# Varying a nanobody against a DUF1830 domain-containing protein

The target is a DUF1830 domain-containing protein from Cyanophyceae.

Target sequence: MAQMSAALFDERFEQILCGYVNTTRQVQILRIANPISSWFERVIFPGQRILFFALPITYLEIYSSEIPSTVLMDKILCDRLRINS

Starting nanobody, numbered sequentially along the chain: EVQLLESGGGEVQPGGSLRLSCAASGFTVSSSIMSWYRQAPGKQREWVSTITRAGSRYYAESVKGRFTISRDNAKNTLYLQMSSLRAEDTAVYYCAKLRPGSVVIDEEDMFYWGQGTLVTVKP

This is the structural model for those sequences.
């Protein structure tokens, strides 16, 4: 499927600023579950914080970095990660 | 050419106020996601505040309630109004423009930086 550009998105769908901290002792791979509004993939080391914009209805997926394959460890609704203004 | 120039830093007593300015050229401030960062001596640069294209404002917990980010679209200038200043606010303050298309707000995704302006809060 072709990806939609976030720049062409309807103004009724506002992104929020989210924060996440890797509080584990393991390296994590973070992904946005729904790329319509925003998407990224990021390696996050123990103790590292990431700030990102996302639609509140999308999910942050958290994967372990295990050999031979990564494992989905958690899905967190981005609205729960909101940084209030 | 994108340029950012901070000003307004100086020495101030605890509890005092300063307003920092960031004059921008080569792009429109209101069409960009703009941030303030600061770096105290011997510390990593840390995020302070962000204003979105739509005007939503966000603050680090350490400054919330004391600092206000704003912009003047006619002057193409970003501001940081700082009040109730404390010794721990002593730092070089930078304005920064988020890379077009990026949704992550960290130092690596800020693409253009100013030279910085020093704020010193005397003990």

Every structure and every effect on binding described here is a computational prediction, not a measurement.

## Step 1: I33L/D109E

The I33L/D109E variant is examined for binding, and the prediction is a loss relative to the starting design, our first parent. In the parent, I33 of CDR1 rests against target F53, and D109 of CDR3 forms a salt bridge with target R42. Both changes preserve chemical character while altering shape or reach, yet the variant cannot be placed reliably on the target. Either could be responsible, and neither is kept.

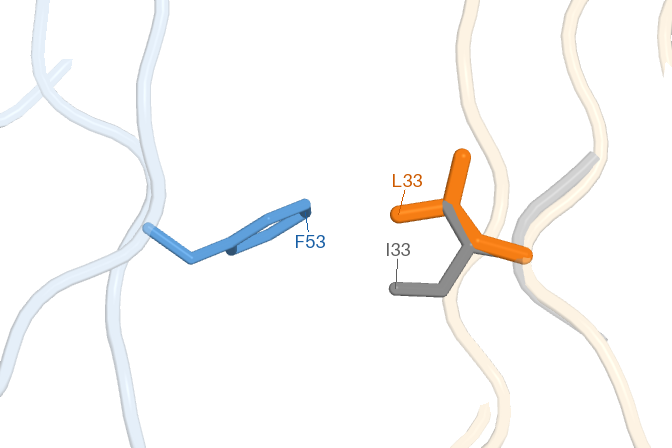
I33L beside target F53, with the variant laid onto the parent's pose; close-ups show the old side chain in gray, the new in orange and target residues in blue. Throughout, dashed lines are the polar contacts of just the one model drawn; the discussion ignores those that don't recur across predictions.

## Step 2: D106F

The binder is altered by D106F, and its predicted grip on the target loosens. D106 in CDR3 pairs with the positive charge of target R42. Phenylalanine replaces that acid with a large nonpolar ring, and no dependable binding mode emerges. This step alone cannot separate lost charge from added bulk. The parent stays.

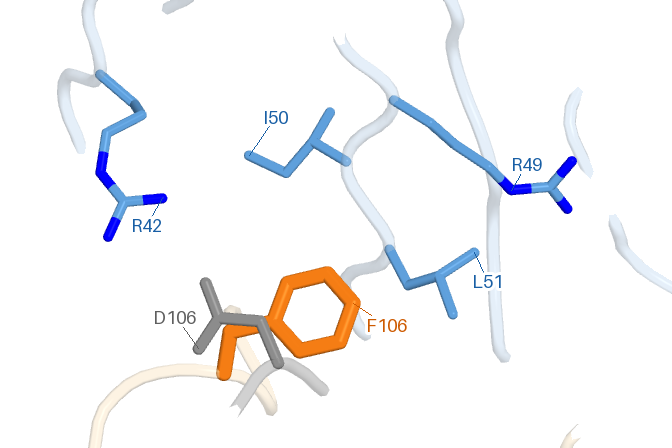
D106F with target R42, R49, I50 and L51.

## Step 3: D106G

With D106G, the modelled association with the target seems to improve. Glycine gives up the salt bridge to target R42 and makes no lasting contact of its own. That bridge is therefore dispensable, perhaps because binder D109 already engages R42, and the trouble with phenylalanine more likely lies in its bulk or nonpolar character. The D106G variant becomes the parent.

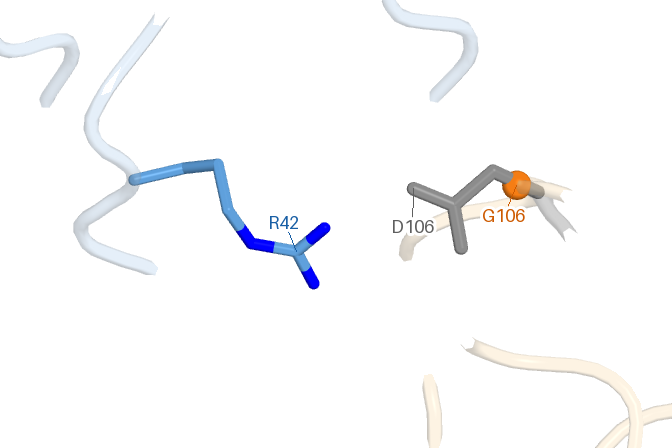
D106G beside target R42.

## Step 4: I33H/I105R

For I33H/I105R, the computed result is a large loss of binding relative to the parent. Both isoleucines touch target F53, and I105 in CDR3 also meets target L17 and shares a backbone hydrogen bond with target L51. The variant has no trustworthy pose. Polar and charged groups probably suit this oily patch poorly, though their effects cannot be separated here. Both changes are dropped.

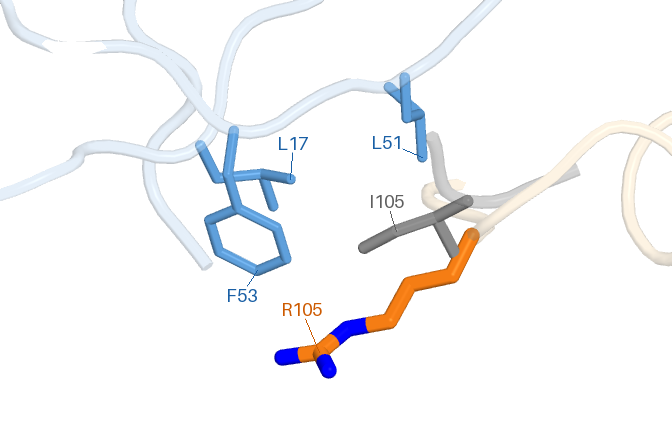
I105R with target L17, L51 and F53.

## Step 5: V103F

Introducing V103F loosens the binder's predicted grip. V103 in CDR3 lies against target F40, while its backbone hydrogen-bonds to that of target F53. Phenylalanine retains both interactions and adds packing against F53, so the contacts do not explain the loss. Touching more of the target need not mean a better fit, and valine stays.

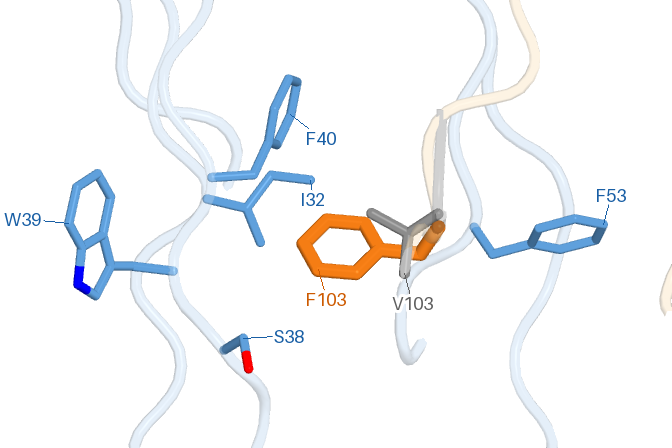
V103F among target I32, S38, W39, F40 and F53.

## Step 6: R57S/V103Y

With R57S/V103Y, the computed association seems to deteriorate. Position 57 in CDR2 only grazes target S85, as either arginine or serine. Y103 keeps the backbone bond to target F53 but leans on target S38 in place of F40. Together with step 5, this suggests that a ring fits position 103 poorly, although R57S may contribute. The parent is retained.

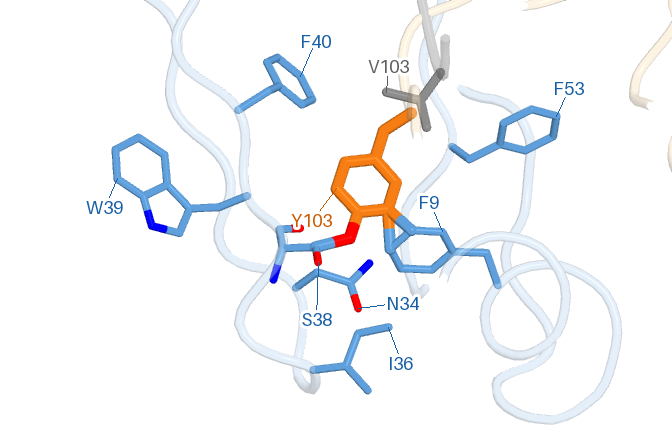
V103Y with nearby target residues, including S38, W39, F40 and F53.

## Step 7: V104I/I105V

When V104I/I105V is examined, predicted binding falls below the parent's. These CDR3 neighbors keep their partners: position 104 contacts target F40, R42 and I50, while position 105 contacts target L17 and F53 and bonds to the L51 backbone. The binder shifts on the target, however. Moving one carbon's worth of bulk between adjacent side chains may disturb how the loop sits. The pair is discarded.

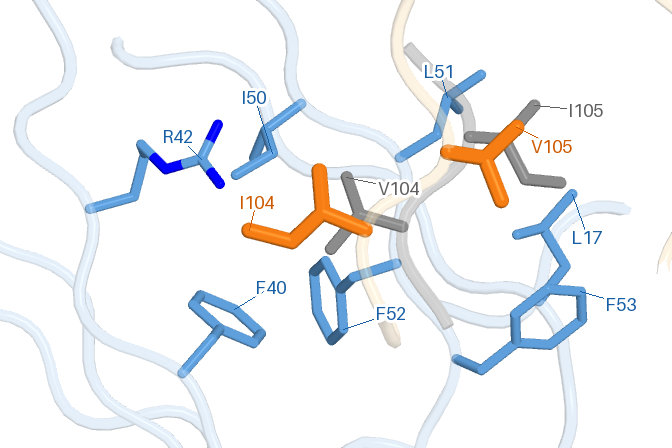
V104I/I105V with target L17, F40, R42, I50, L51, F52 and F53.

## Step 8: V103L/D109S

The binder is altered by V103L/D109S, and its modelled grip loosens sharply. In the parent, V103 contacts target F40 and the F53 backbone, and D109 pairs with target R42. The variant finds no convincing placement. Serine cannot form a salt bridge, which may matter more now that D106 is gone, and leucine may be too long for its site. Neither change is carried forward.

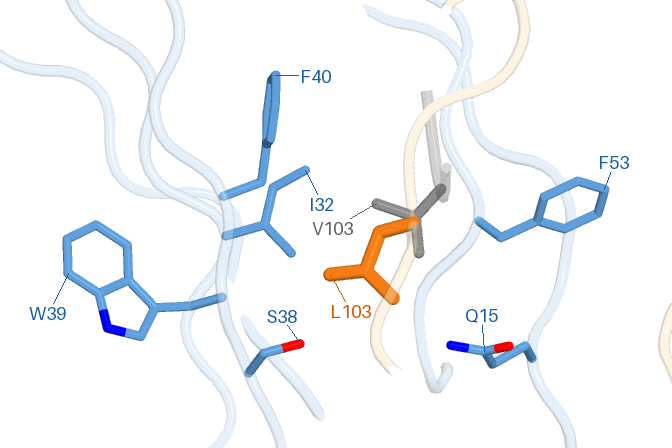
V103L among target Q15, I32, S38, W39, F40 and F53.

## Step 9: F111E

With F111E, the predicted association seems to improve. Neither residue at this CDR3 position keeps a steady hold on the target, so direct contacts do not account for the gain. Trading an aromatic ring for an acid might influence the loop's conformation or its overall charge. The new parent carries D106G/F111E.

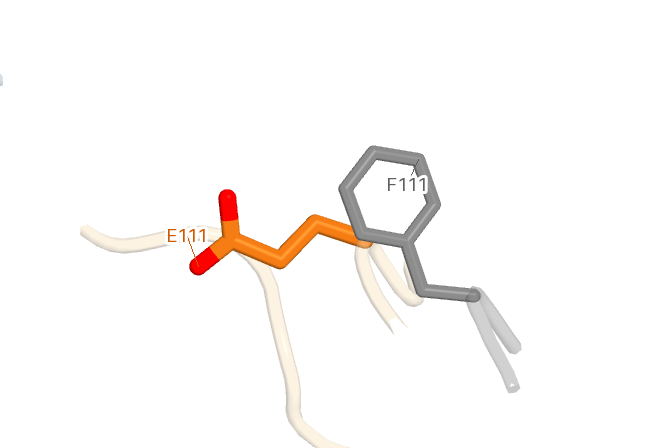
F111E, with no target residue near enough to be drawn.

## Step 10: I105W

For the I105W variant, the prediction is a large loss of binding relative to the parent. Isoleucine fits against target L17 and F53 while its backbone bonds to target L51; with tryptophan, the complex cannot be modelled with confidence. This change comes alone, so it shows that a hydrophobic side chain is not sufficient here. Size and shape probably matter too, and I105 stays.

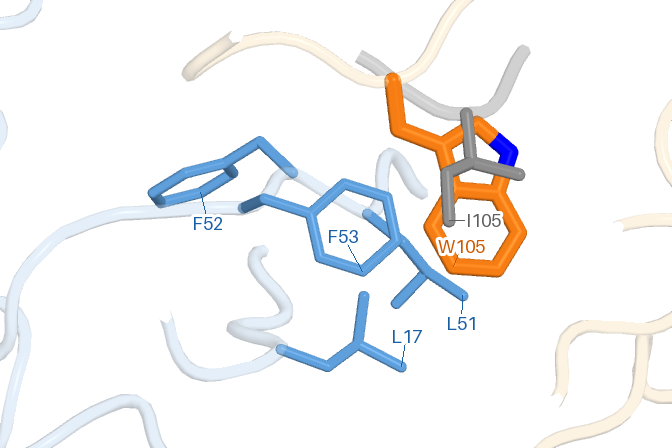
I105W with target L17, L51, F52 and F53.

## Step 11: P100I

Altering the binder by P100I leaves its expected grip about as it was. Neither proline nor isoleucine at this CDR3 position touches the target consistently, and the loop apparently does not depend on proline's rigid ring. With no clear advantage to the change, the parent keeps P100.

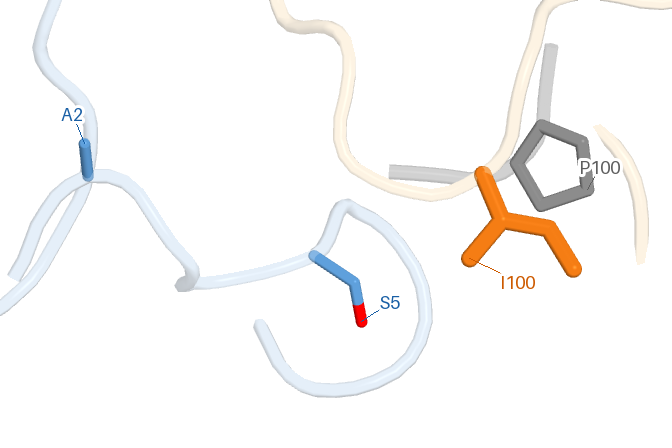
P100I with target A2 and S5.

## Step 12: S102I/I105T

With S102I/I105T, the modelled association seems to deteriorate greatly. S102 in CDR3 has no stable target partner, whereas I105 engages target L17, F53 and the L51 backbone. No reliable pose remains. Threonine branches like isoleucine but is smaller and brings a hydroxyl to a nonpolar surface. That is a plausible cause, though S102I cannot be excluded. Both are set aside.

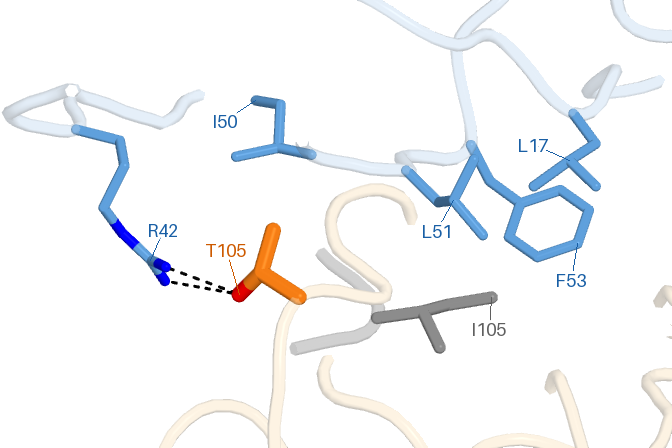
I105T with target L17, R42, I50, L51 and F53.

## Step 13: V103G

Binding is examined for V103G, and the computed result is a loss against the parent, in which V103 now touches target S38 and F40. Glycine preserves the backbone bond to target F53 but loses this packing. The binder shifts, and a new contact between its I105 and target L51 does not compensate. Valine stays, apparently a good compromise between too little side chain and too much.

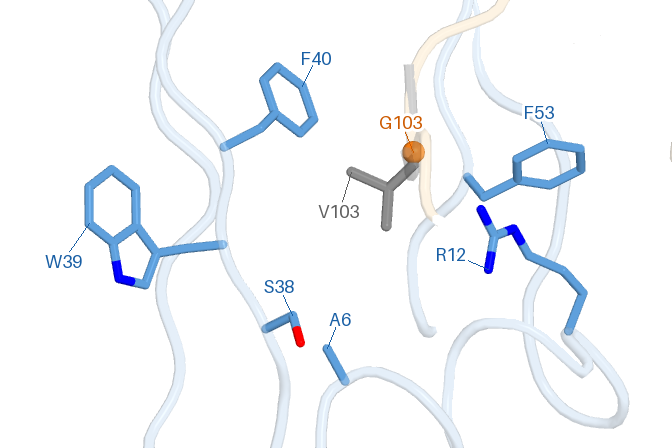
V103G among target A6, R12, S38, W39, F40 and F53.

## Step 14: I33L/Y58H

The binder receives I33L/Y58H, and its predicted grip becomes much looser. L33 still meets target F53. In CDR2, Y58 lies against target L17 and S85, while the smaller, more polar histidine reaches only L17. So modest a difference hardly explains so large a loss. I33L also appears in step 1, but never alone, so blame cannot be assigned. The parent is unchanged.

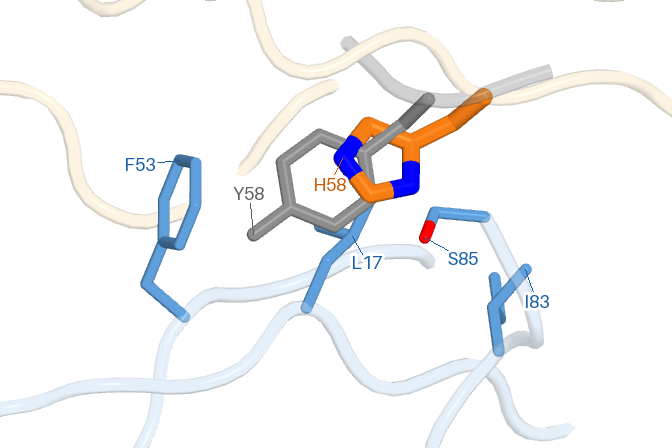
Y58H with target L17, F53, I83 and S85.

## Step 15: R57T

With R57T, the computed association seems to hold. The arginine's glancing contact with target S85 disappears, as does the packing of binder Y58 against that residue. S85 thus appears to contribute little, which makes it an unlikely explanation for step 14. The parent keeps R57.

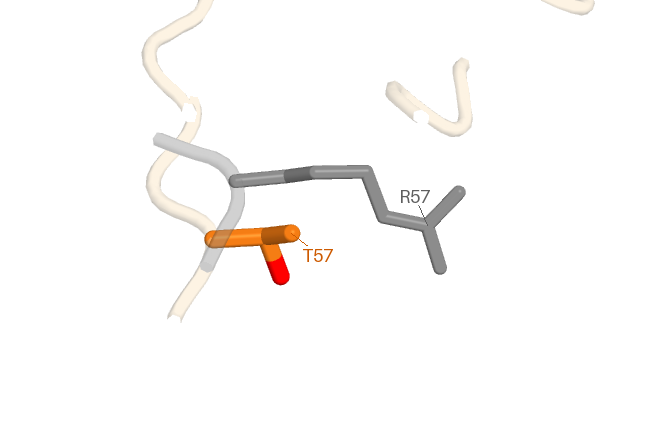
R57T, with no target residue close enough to show.

## Step 16: G101D/G106N

The G101D/G106N variant is examined for binding, and the prediction is a gain over the parent. Position 101 in CDR3 has no persistent target contact before or after. N106, unlike glycine, hydrogen-bonds to the backbone of target R49 and L51 and rests against target I50. Binder Y58 also gains contact with target F53, and binder I105 with target L51.

A compact, neutral amide can both donate and accept hydrogen bonds, which suits the exposed backbone of a strand. N106 is thus the likelier contributor, but an indirect effect of D101 remains possible. Both changes enter the parent.

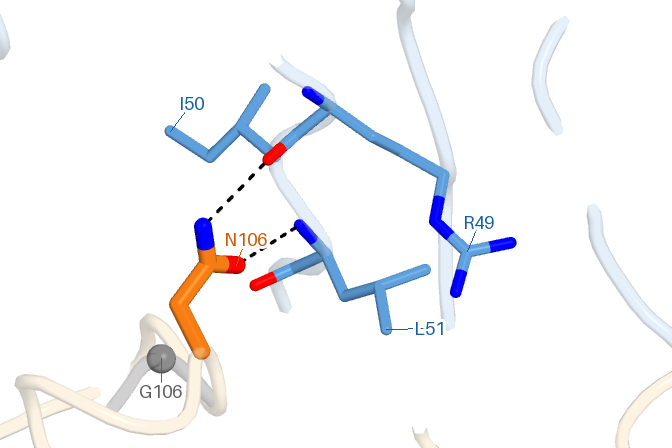
G106N with target R49, I50 and L51.

## Step 17: V104E

The binder is altered by V104E, and its modelled grip loosens. Glutamate keeps valine's contacts with target F40, R42 and I50 and adds a salt bridge to R42. Elsewhere, binder N106 loses its bonds to the backbone of target R49 and L51, while binder Y58 trades target F53 for contact with I83 and a bond to the L17 backbone. The new bridge may not repay those losses and the cost of placing a charge beside nonpolar groups. V104 stays.

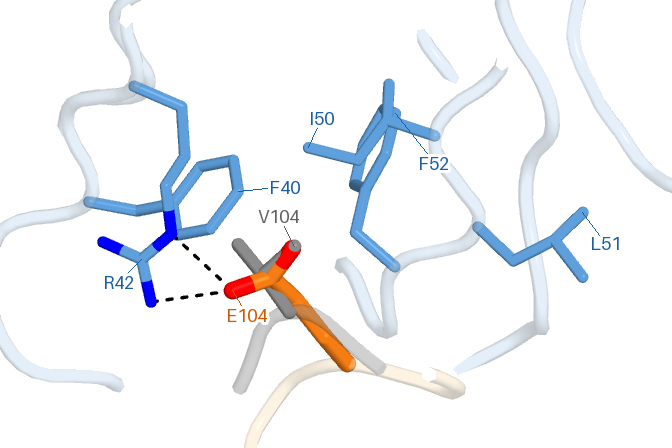
V104E with target F40, R42, I50, L51 and F52.

## The resulting design

The best design overall comes from step 16. It differs from the start by G101D/D106N/F111E, is predicted to bind far better, and has a confidently modelled interface.

Final sequence: EVQLLESGGGEVQPGGSLRLSCAASGFTVSSSIMSWYRQAPGKQREWVSTITRAGSRYYAESVKGRFTISRDNAKNTLYLQMSSLRAEDTAVYYCAKLRPDSVVINEEDMEYWGQGTLVTVKP

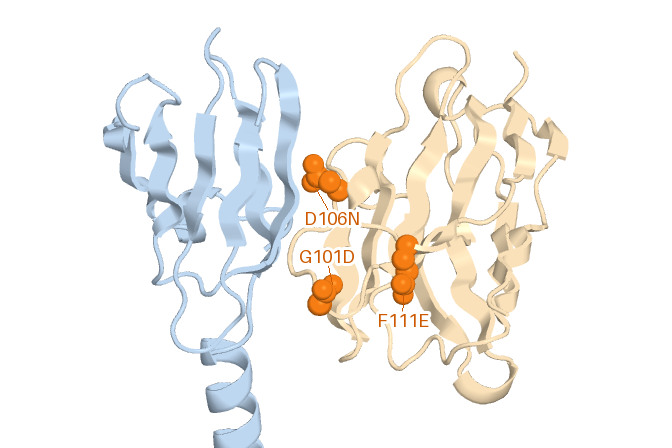
The whole final complex, with the target in pale blue, the binder in pale orange and the side chains that differ from the start as orange spheres.

## What this target wants from a binder

The predictions favor a CDR3 that runs along the target strand from R49 to F53, with binder V103 and I105 bonding backbone to backbone with target F53 and L51. Compact, branched, nonpolar side chains do best in this stretch: V103 against target S38 and F40, V104 against target F40, R42 and I50, and I105 against target L17, L51 and F53. Binder W47 in the framework, with T52 and Y58 in CDR2, helps cover that last patch.

At binder position 106, the predictions favor something small and neutral: glycine or, better still when accompanied by D101, asparagine. Acids belong at binder positions 108 and 109, where they pair with target R42, although binder R99 remains close to that like charge. Glutamate is also preferred to phenylalanine at binder position 111, without any steady contact.

The changes to avoid are aromatic rings or glycine at 103, glutamate at 104, tryptophan at 105 and phenylalanine at 106. Paired changes also caution against polar or smaller residues at 105 and against disturbing I33, Y58 or D109. Positions 57 and 100 appear more tolerant. Overall, the predictions favor preserving the fit of CDR3 along the target strand over adding a contact at its expense.